# Substitutions in a nanobody against YsiG

The target was YsiG, a UPF0213 protein from Lactococcus lactis subsp. lactis.

Target sequence: MNQYFTYILQCSDKTLYCGYTTDLEKRLATHNSGKGAKYTKTRLPVKLLASVDFDNKNDAMSCEWWFKHKLVRKQKLSLIKNDLIKEKFIEYLELKQKKNIHLK

Starting nanobody: ELQLVESGGGLVQAGGSLTVSCAASGFTISSNSMGWSRQAPGKERELVAMIFTDGDTLYADTVEGRFTISRDNAKNTLYLQMNSLKPEDTAMYYCVAREYTRGVSTSDVPSYWGQGTQVTVSG

Predicted starting complex, target first:
Amino acid sequence: MNQYFTYILQCSDKTLYCGYTTDLEKRLATHNSGKGAKYTKTRLPVKLLASVDFDNKNDAMSCEWWFKHKLVRKQKLSLIKNDLIKEKFIEYLELKQKKNIHLK
Amino acid sequence: ELQLVESGGGLVQAGGSLTVSCAASGFTISSNSMGWSRQAPGKERELVAMIFTDGDTLYADTVEGRFTISRDNAKNTLYLQMNSLKPEDTAMYYCVAREYTRGVSTSDVPSYWGQGTQVTVSG
């Protein structure tokens, strides 16, 4: 029922901003009104490039962290282009973080 | 309808090589993220390799540099080439197709499995 989002914006200077929200439309409007984040306030307008939904907050926040800290710009752009953020994040957790993810 | 059938398992000495295969029917391998998982006796299944729709691959640290996942789209077949095998690699090897539905949890990703092929590494 509830949705939790990792989202990626393109700023006016072509840089990327990654964030977390439960309401994409509201959050995008907040950014473009200048009330979003210090980074985006000076780089308006922003547009939504991609979003990834999960059924819980922890996964969406972990995906945000991974996207921000484990990828270089070329990789980020490739994931957005190919729509593979969700898939590669999930498999990164299982294969590289050595977490015990239950397989069904 | 959908079917995954593994083959190519067997007994091999430590340091040796083996390729396992997975023939798919009822869907197109190149249109899905595909992987290999393994289960040793008394252990939980663990994913060891993935190939994504863009052709990129990802490996568990325990097999990286030794195992190569690949696919042959004309034969609709997935492969795992295993080199420098160790006794720790002894397991039942399963072909897996993963489904990344909206609102999925990372702890509960729907998957389709084959019946597995046994790889036994002696030494």
């Amino acid at each position: 029922m509830n949705q939790y989002f990792t989202y990626i914006l393109q700023c006016s200077d072509k840089t990327l901003y990654c964030g977390y929200t439960t309401d994409l439309e509201k959050r995008l409007a907040t950014h473009n009104s200048g009330k979003g984040a210090k980074y985006t306030k000076t780089r308006l307008p922003v547009k939504l490039l991609a979003s990834v939904d999960f059924d819980n907050k922890n996964d969406a926040m972990s995906c945000e962290w991974w996207f921000k800290h484990k990828l270089v710009r070329k990789q980020k752009l490739s994931l957005i282009k190919n729509d593979l953020i969700k898939e590669k994040f999930i498999e990164y957790l299982e294969l590289k973080q050595k977490k015990n993810i239950h397989l069904k | 309808e959908l079917q995954l059938v593994e083959s190519g398992g067997g007994l091999v000495q430590a340091g040796g090589s083996l390729t396992v295969s997975c023939a798919a029917s009822g869907f197109t391998i190149s249109s899905n993220s595909m992987g290999w998982s393994r289960q040793a006796p008394g252990k939980e299944r663990e994913l060891v390799a993935m190939i994504f729709t863009d052709g990129d691959t990802l490996y568990a640290d325990t097999v990286e540099g030794r195992f190569t996942i690949s696919r042959d789209n004309a034969k609709n077949t997935l492969y795992l080439q295993m080199n420098s095998l160790k006794p720790e690699d002894t397991a039942m090897y399963y072909c897996v197709a993963r489904e990344y539905t909206r609102g999925v949890s990372t702890s509960d990703v729907p998957s389709y499995w084959g019946q597995g092929t046994q790889v036994t590494v002696s030494g």

The site centred on the target's helical stretch from Lys86 to Lys96, flanked by an acidic patch (Asp53, Asp55, Asp59) and the C-terminal tail. Numbering is sequential along each chain, with no antibody scheme. All structures and binding effects here were computed, not measured.

## Step 1: Y100F/T106R/V109I

The prediction was that Y100F/T106R/V109I probably weakened binding relative to the starting design, which was retained. In CDR3, Phe100 lacked tyrosine's hydrogen bond to target Glu91, Arg106 traded hydrogen bonds to target Asp59 for a salt bridge, and Ile109 added contact with target His102. Their effects could not be separated.

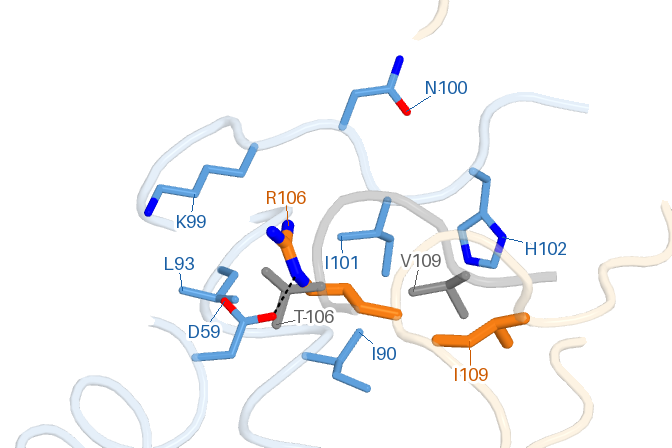
T106R and V109I near target Asp59, Ile90 and His102, with old side chains gray, new ones orange and target residues blue. Only one of the repeated predictions is pictured each time, with dashes for its possible hydrogen bonds; a bond that most other predictions lack is treated as absent in the text.

## Step 2: V109Q

With V109Q, predicted binding was comparable, and the starting design stayed. The polar glutamine gave up valine's packing on target Ile90, perhaps offset by new contacts with the target's tail elsewhere.

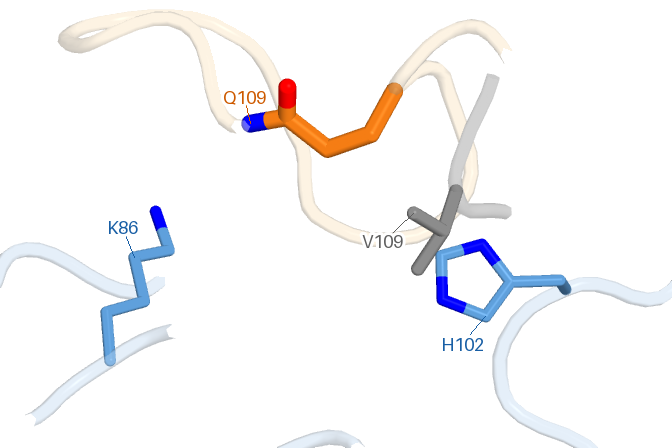
V109Q near target Lys86 and His102, with the old binder overlaid on the new pose.

## Step 3: S105G

Bearing S105G, the binder was predicted to bind more strongly and became the best design so far. Both serine and glycine only grazed the acidic patch, but neighbouring Thr106 gained packing on target Ile101 and a backbone hydrogen bond with target His102. Glycine's flexibility may have let CDR3 settle against the tail.

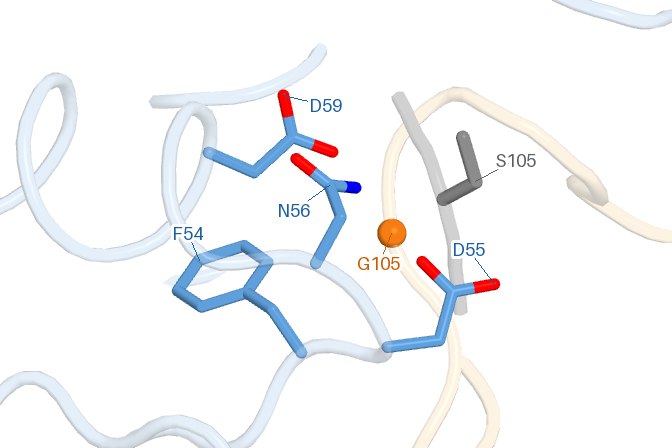
S105G beside target Phe54, Asp55, Asn56 and Asp59.

## Step 4: M50D

Introducing M50D sharply lowered predicted binding, and it was dropped. The CDR2 methionine had rested on target Glu91 and Leu95, whereas the variant could not be placed reliably. A carboxylate probably suited neither the acidic neighbour nor the hydrophobic one.

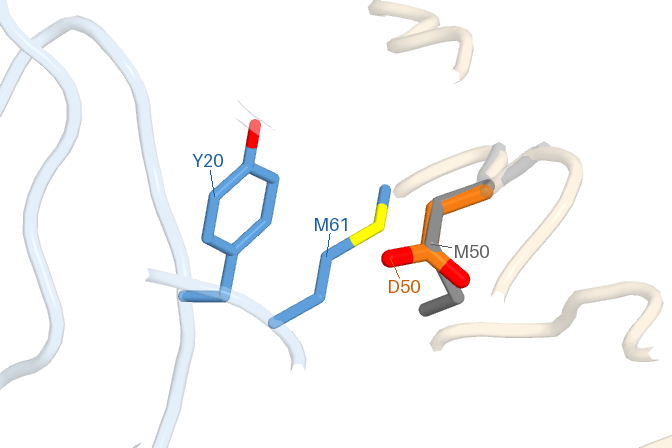
M50D with target Tyr20 and Met61, the old binder overlaid on the new pose.

## Step 5: S107Y

S107Y was expected to weaken binding greatly and was not kept. Binder Ser107 had hydrogen-bonded to target Asp55; tyrosine instead lay against target Ile101 and His102. Binder Thr106 and Val109 lost contacts there, suggesting that the ring displaced them.

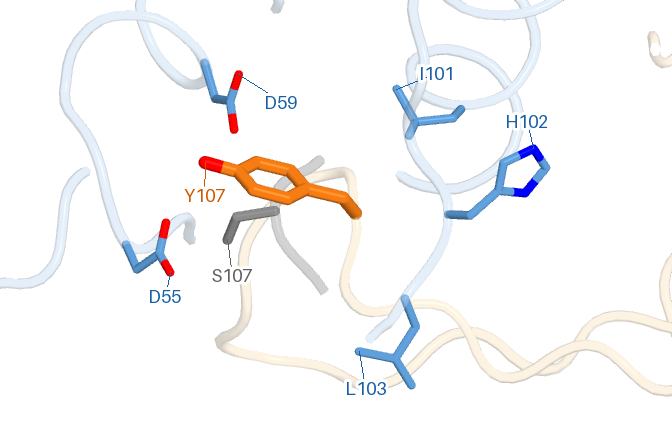
S107Y with target Asp55, Ile101, His102 and Leu103.

## Step 6: I29F/T101R/V104P

When I29F/T101R/V104P was made, predicted binding was far poorer, and the set was discarded. CDR1 position 29 had no stable target contact before or after. Binder positions 101 and 104 both lost backbone hydrogen bonds to target Lys86. Proline, now against target Phe54 and Asp55, may have distorted the loop, though it was never tested alone.

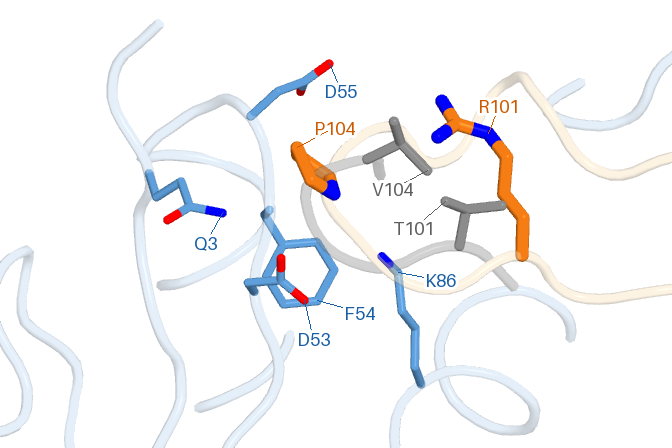
V104P and T101R with target Phe54, Asp55 and Lys86.

## Step 7: T106Y

Bearing T106Y, the binder was predicted to bind much less strongly, so threonine stayed. It had hydrogen-bonded to target Asp59 and His102 and packed against Ile101. No dependable pose emerged with tyrosine, whose ring was plausibly too large for that space.

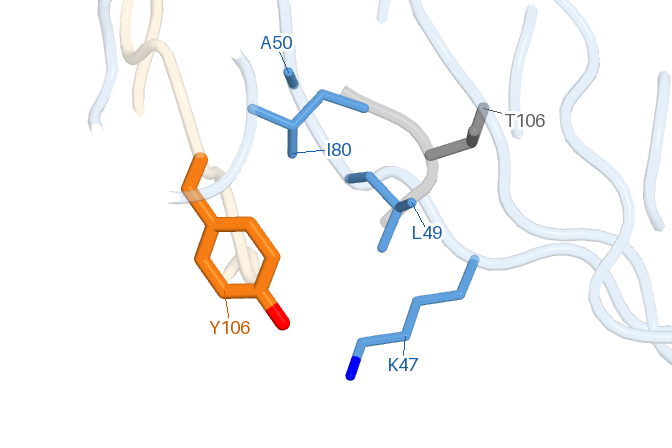
T106Y with target Lys47, Leu49 and Ile80, the old binder overlaid on the new pose.

## Step 8: T106R

Introducing T106R alone lowered predicted binding, and it was rejected. Arginine formed a salt bridge with target Asp59 but lost threonine's backbone bond to target His102 and approached the target's positive Lys99. Bulk and repulsion may have outweighed the new pairing.

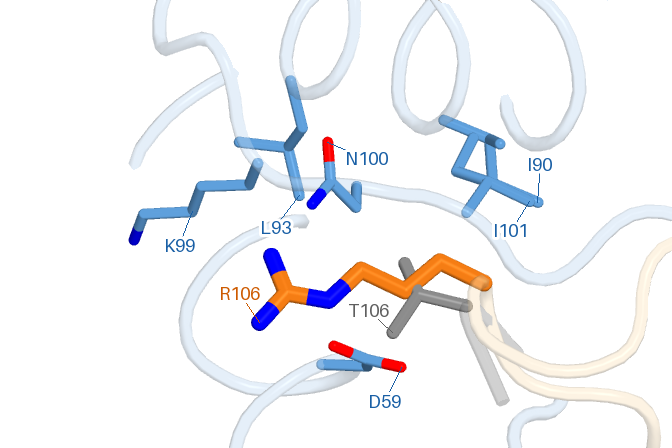
T106R among target Asp59, Ile90, Leu93 and Lys99.

## Step 9: F52Q/D56Y/G105Q

F52Q/D56Y/G105Q was predicted to weaken binding severely and was set aside. It removed the CDR2 ring lying on target Glu87, Lys88 and Glu91, a salt bridge to target Lys88, and the CDR3 glycine. The resulting pose was uncertain, and any of these losses could have contributed.

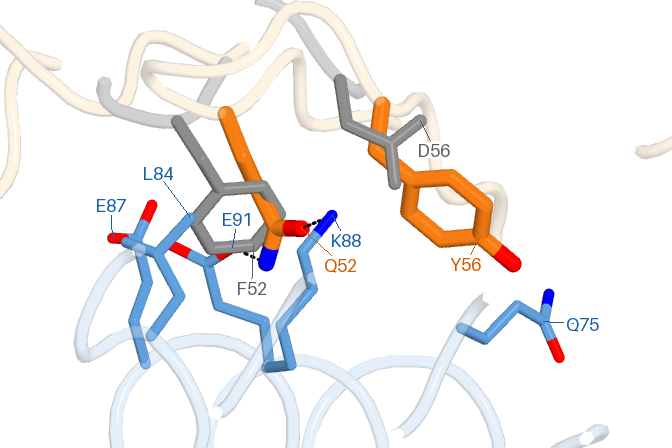
F52Q and D56Y with target Glu87, Lys88 and Glu91.

## Step 10: D108G

With D108G, predicted binding was better, and it joined S105G in the best design so far. Aspartate had packed against target Lys104, while glycine only brushed the tail, and binder Thr106 lost its bond to target His102. These contacts did not explain the gain; extra loop freedom was one possibility.

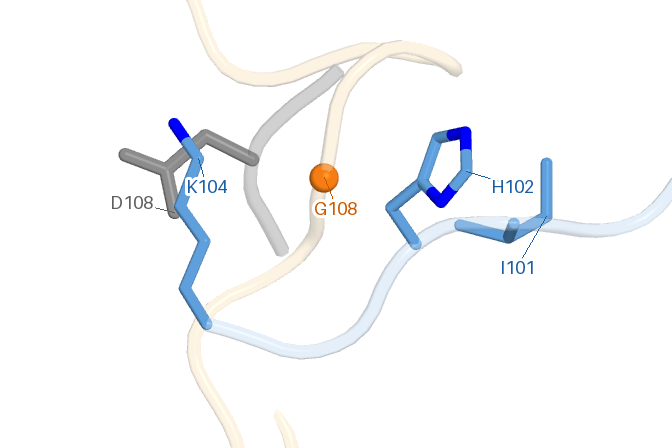
D108G near target Ile101, His102 and Lys104.

## Step 11: V104S/T106I/P110I

Bearing V104S/T106I/P110I, the binder had about the same predicted affinity, and the set was not adopted. Binder Ser104 kept the backbone bond to target Lys86, and Ile110 the packing on target Lys104. Binder Ile106 lost the bonds to target Asp59 but lay against target Ile90 and Ile101, suggesting that a compact hydrophobic side chain also fitted.

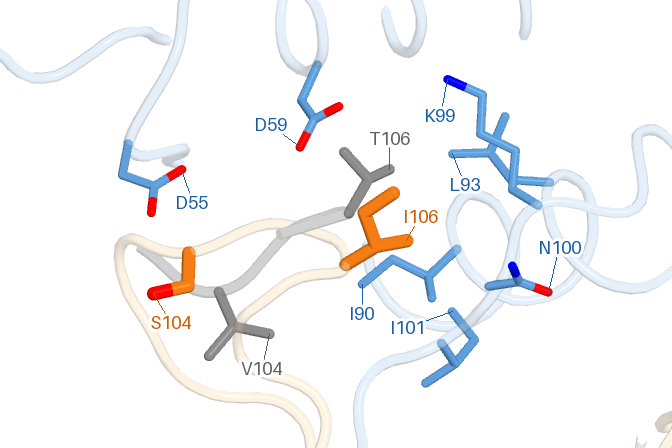
T106I and V104S with target Asp59, Ile90 and Ile101.

## Step 12: G103D

Introducing G103D greatly lowered predicted binding, so glycine stayed. Its backbone had bonded to target Asp53 and Asp55. Aspartate gained bonds to target Gln3 and Lys104, but lost the one to Asp55 and put negative charge beside Asp53, a likely source of repulsion.

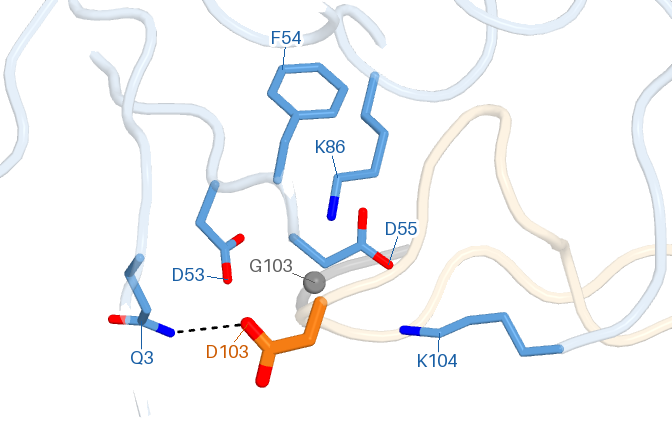
G103D among target Gln3, Asp53, Asp55 and Lys104.

## Step 13: V104S

V104S alone was expected to leave binding essentially unchanged and was not retained. The hydrogen bond to target Lys86 persisted, presumably because it came from the binder's backbone.

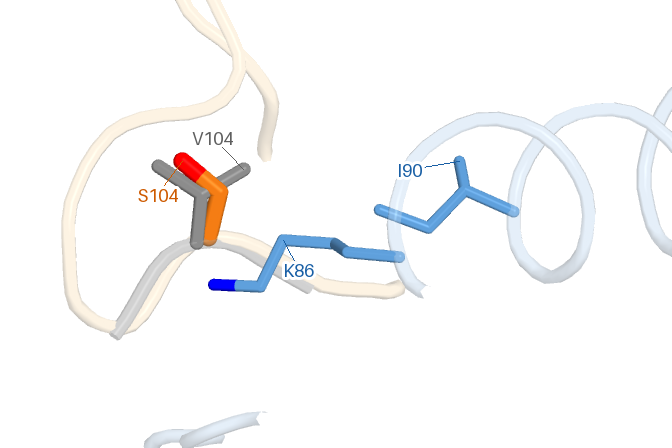
V104S near target Lys86 and Ile90.

## Step 14: T101R

When T101R was made alone, predicted binding was comparable, and the best design so far stood. Arginine preserved threonine's backbone bond to target Lys86, and its charge found no salt-bridge partner.

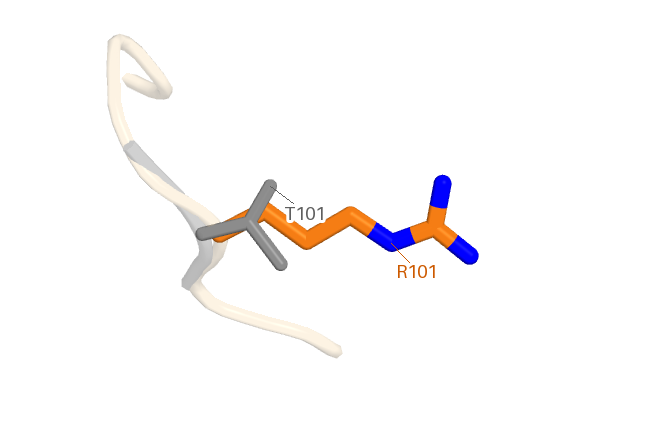
T101R, with no target residue near enough to be drawn.

## Step 15: T101R/V104S/P110I

Bearing T101R/V104S/P110I, the binder was predicted to bind slightly more strongly, and all three were carried forward. Both backbone bonds to target Lys86 remained, while binder Ile110 lacked proline's contact with target Lys104 and binder Thr106 lost its side-chain bond to target Asp59. The contacts offered no clear reason for the small gain.

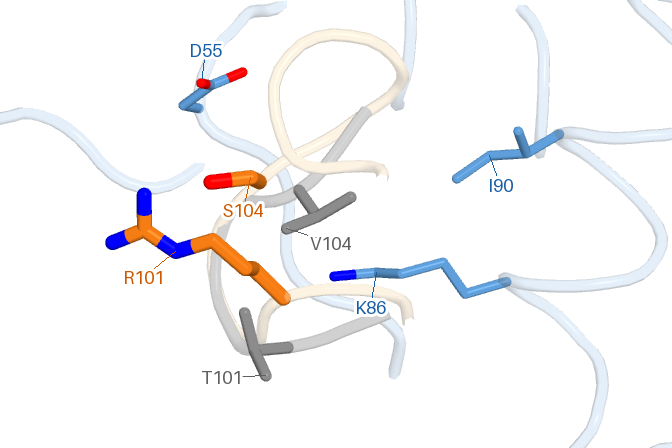
V104S and T101R with target Asp55, Lys86 and Ile90.

## Step 16: Y100T/S104R/T106Y

Introducing Y100T/S104R/T106Y lowered predicted binding steeply, and the set was dropped. The variant had no reliable pose. It lacked the binder's Tyr100 ring, which had covered target Glu87, Ile90 and Glu91, although T106Y alone had already caused a large decline.

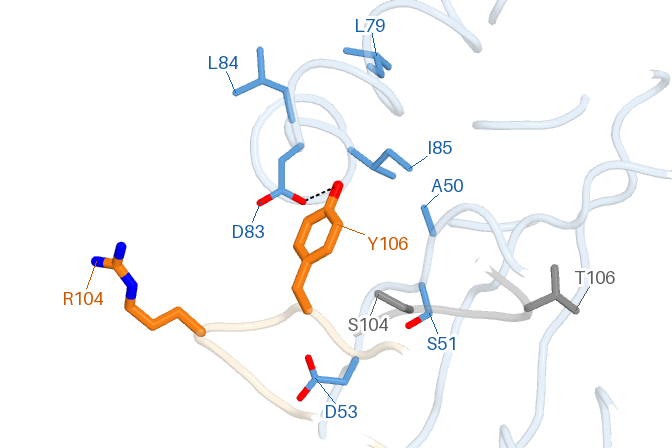
T106Y and S104R with target Asp53, Leu79 and Leu84, the old binder overlaid on the new pose.

## Step 17: F52Y

The prediction was that F52Y weakened binding greatly, so phenylalanine stayed. Its ring had rested on target Glu87, Lys88 and Glu91, and tyrosine left the binder's placement uncertain. There may have been no room for a hydroxyl against the helix.

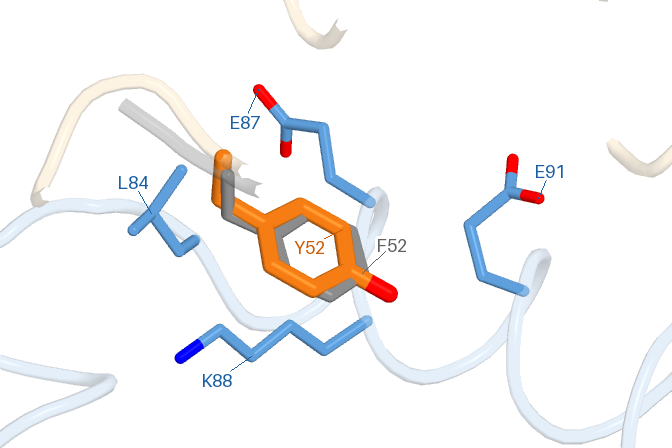
F52Y with target Leu84, Glu87, Lys88 and Glu91.

## Step 18: Y59V/R98V/S104Y

With Y59V/R98V/S104Y, predicted binding was poorer, and the set was rejected. Replacing binder Arg98 removed salt bridges to target Glu91 and Glu94. The pose changed: binder position 59 bonded to target Lys35 instead of Lys96, and position 104 moved from target Lys86 to Asp83. The lost salt bridges were a plausible but untested cause.

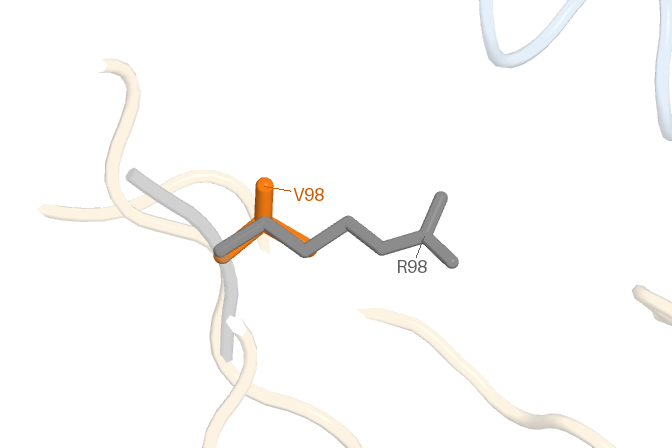
R98V, with the old binder overlaid on the new pose and no target residue near enough to be drawn.

## Step 19: R102H

Bearing R102H, the binder was predicted to bind with similar strength, and arginine was retained. Both residues only skimmed target Asp53 and Lys86, so this CDR3 side chain probably contributed little by then.

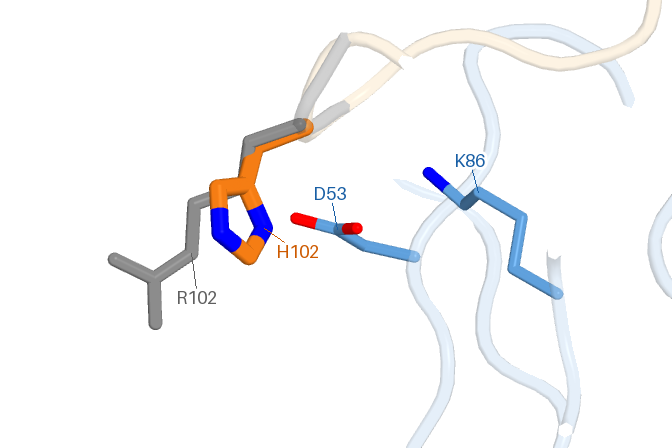
R102H near target Asp53 and Lys86.

## The design with T101R/V104S/S105G/D108G/P110I

The best design overall came from step 15. It had a confidently modelled interface and was predicted to bind far better than the start.

Final sequence: ELQLVESGGGLVQAGGSLTVSCAASGFTISSNSMGWSRQAPGKERELVAMIFTDGDTLYADTVEGRFTISRDNAKNTLYLQMNSLKPEDTAMYYCVAREYRRGSGTSGVISYWGQGTQVTVSG

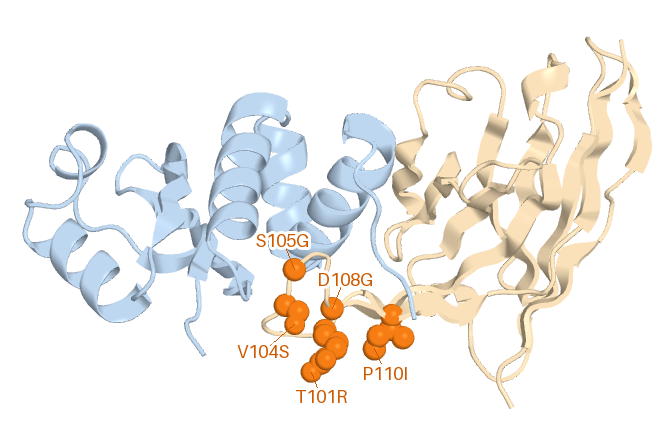
The final complex, with the target pale blue, the binder pale orange and side chains that differ from the start as orange spheres.

## What the predictions favored

Against the target helix, the predictions favored keeping the binder's hydrophobic Met50 and Phe52, with Leu47, Leu58 and Tyr100 packing alongside. Complementary charges surrounded them, though none was tested singly: binder Arg98 met target Glu91 and Glu94, binder Asp54 and Asp56 met target Lys88, and binder Asp61 and Glu64 met target Lys96.

Between the acidic patch and the tail, they favored small CDR3 residues: glycine at 103, 105 and 108, serine at 107, and threonine or perhaps isoleucine at 106. Binder positions 101 and 104 bonded through their backbones and accepted arginine and serine, respectively. The changes to avoid were aspartate at 50 or 103, tyrosine at 52, and large side chains at 106 or 107, even where they offered new contacts.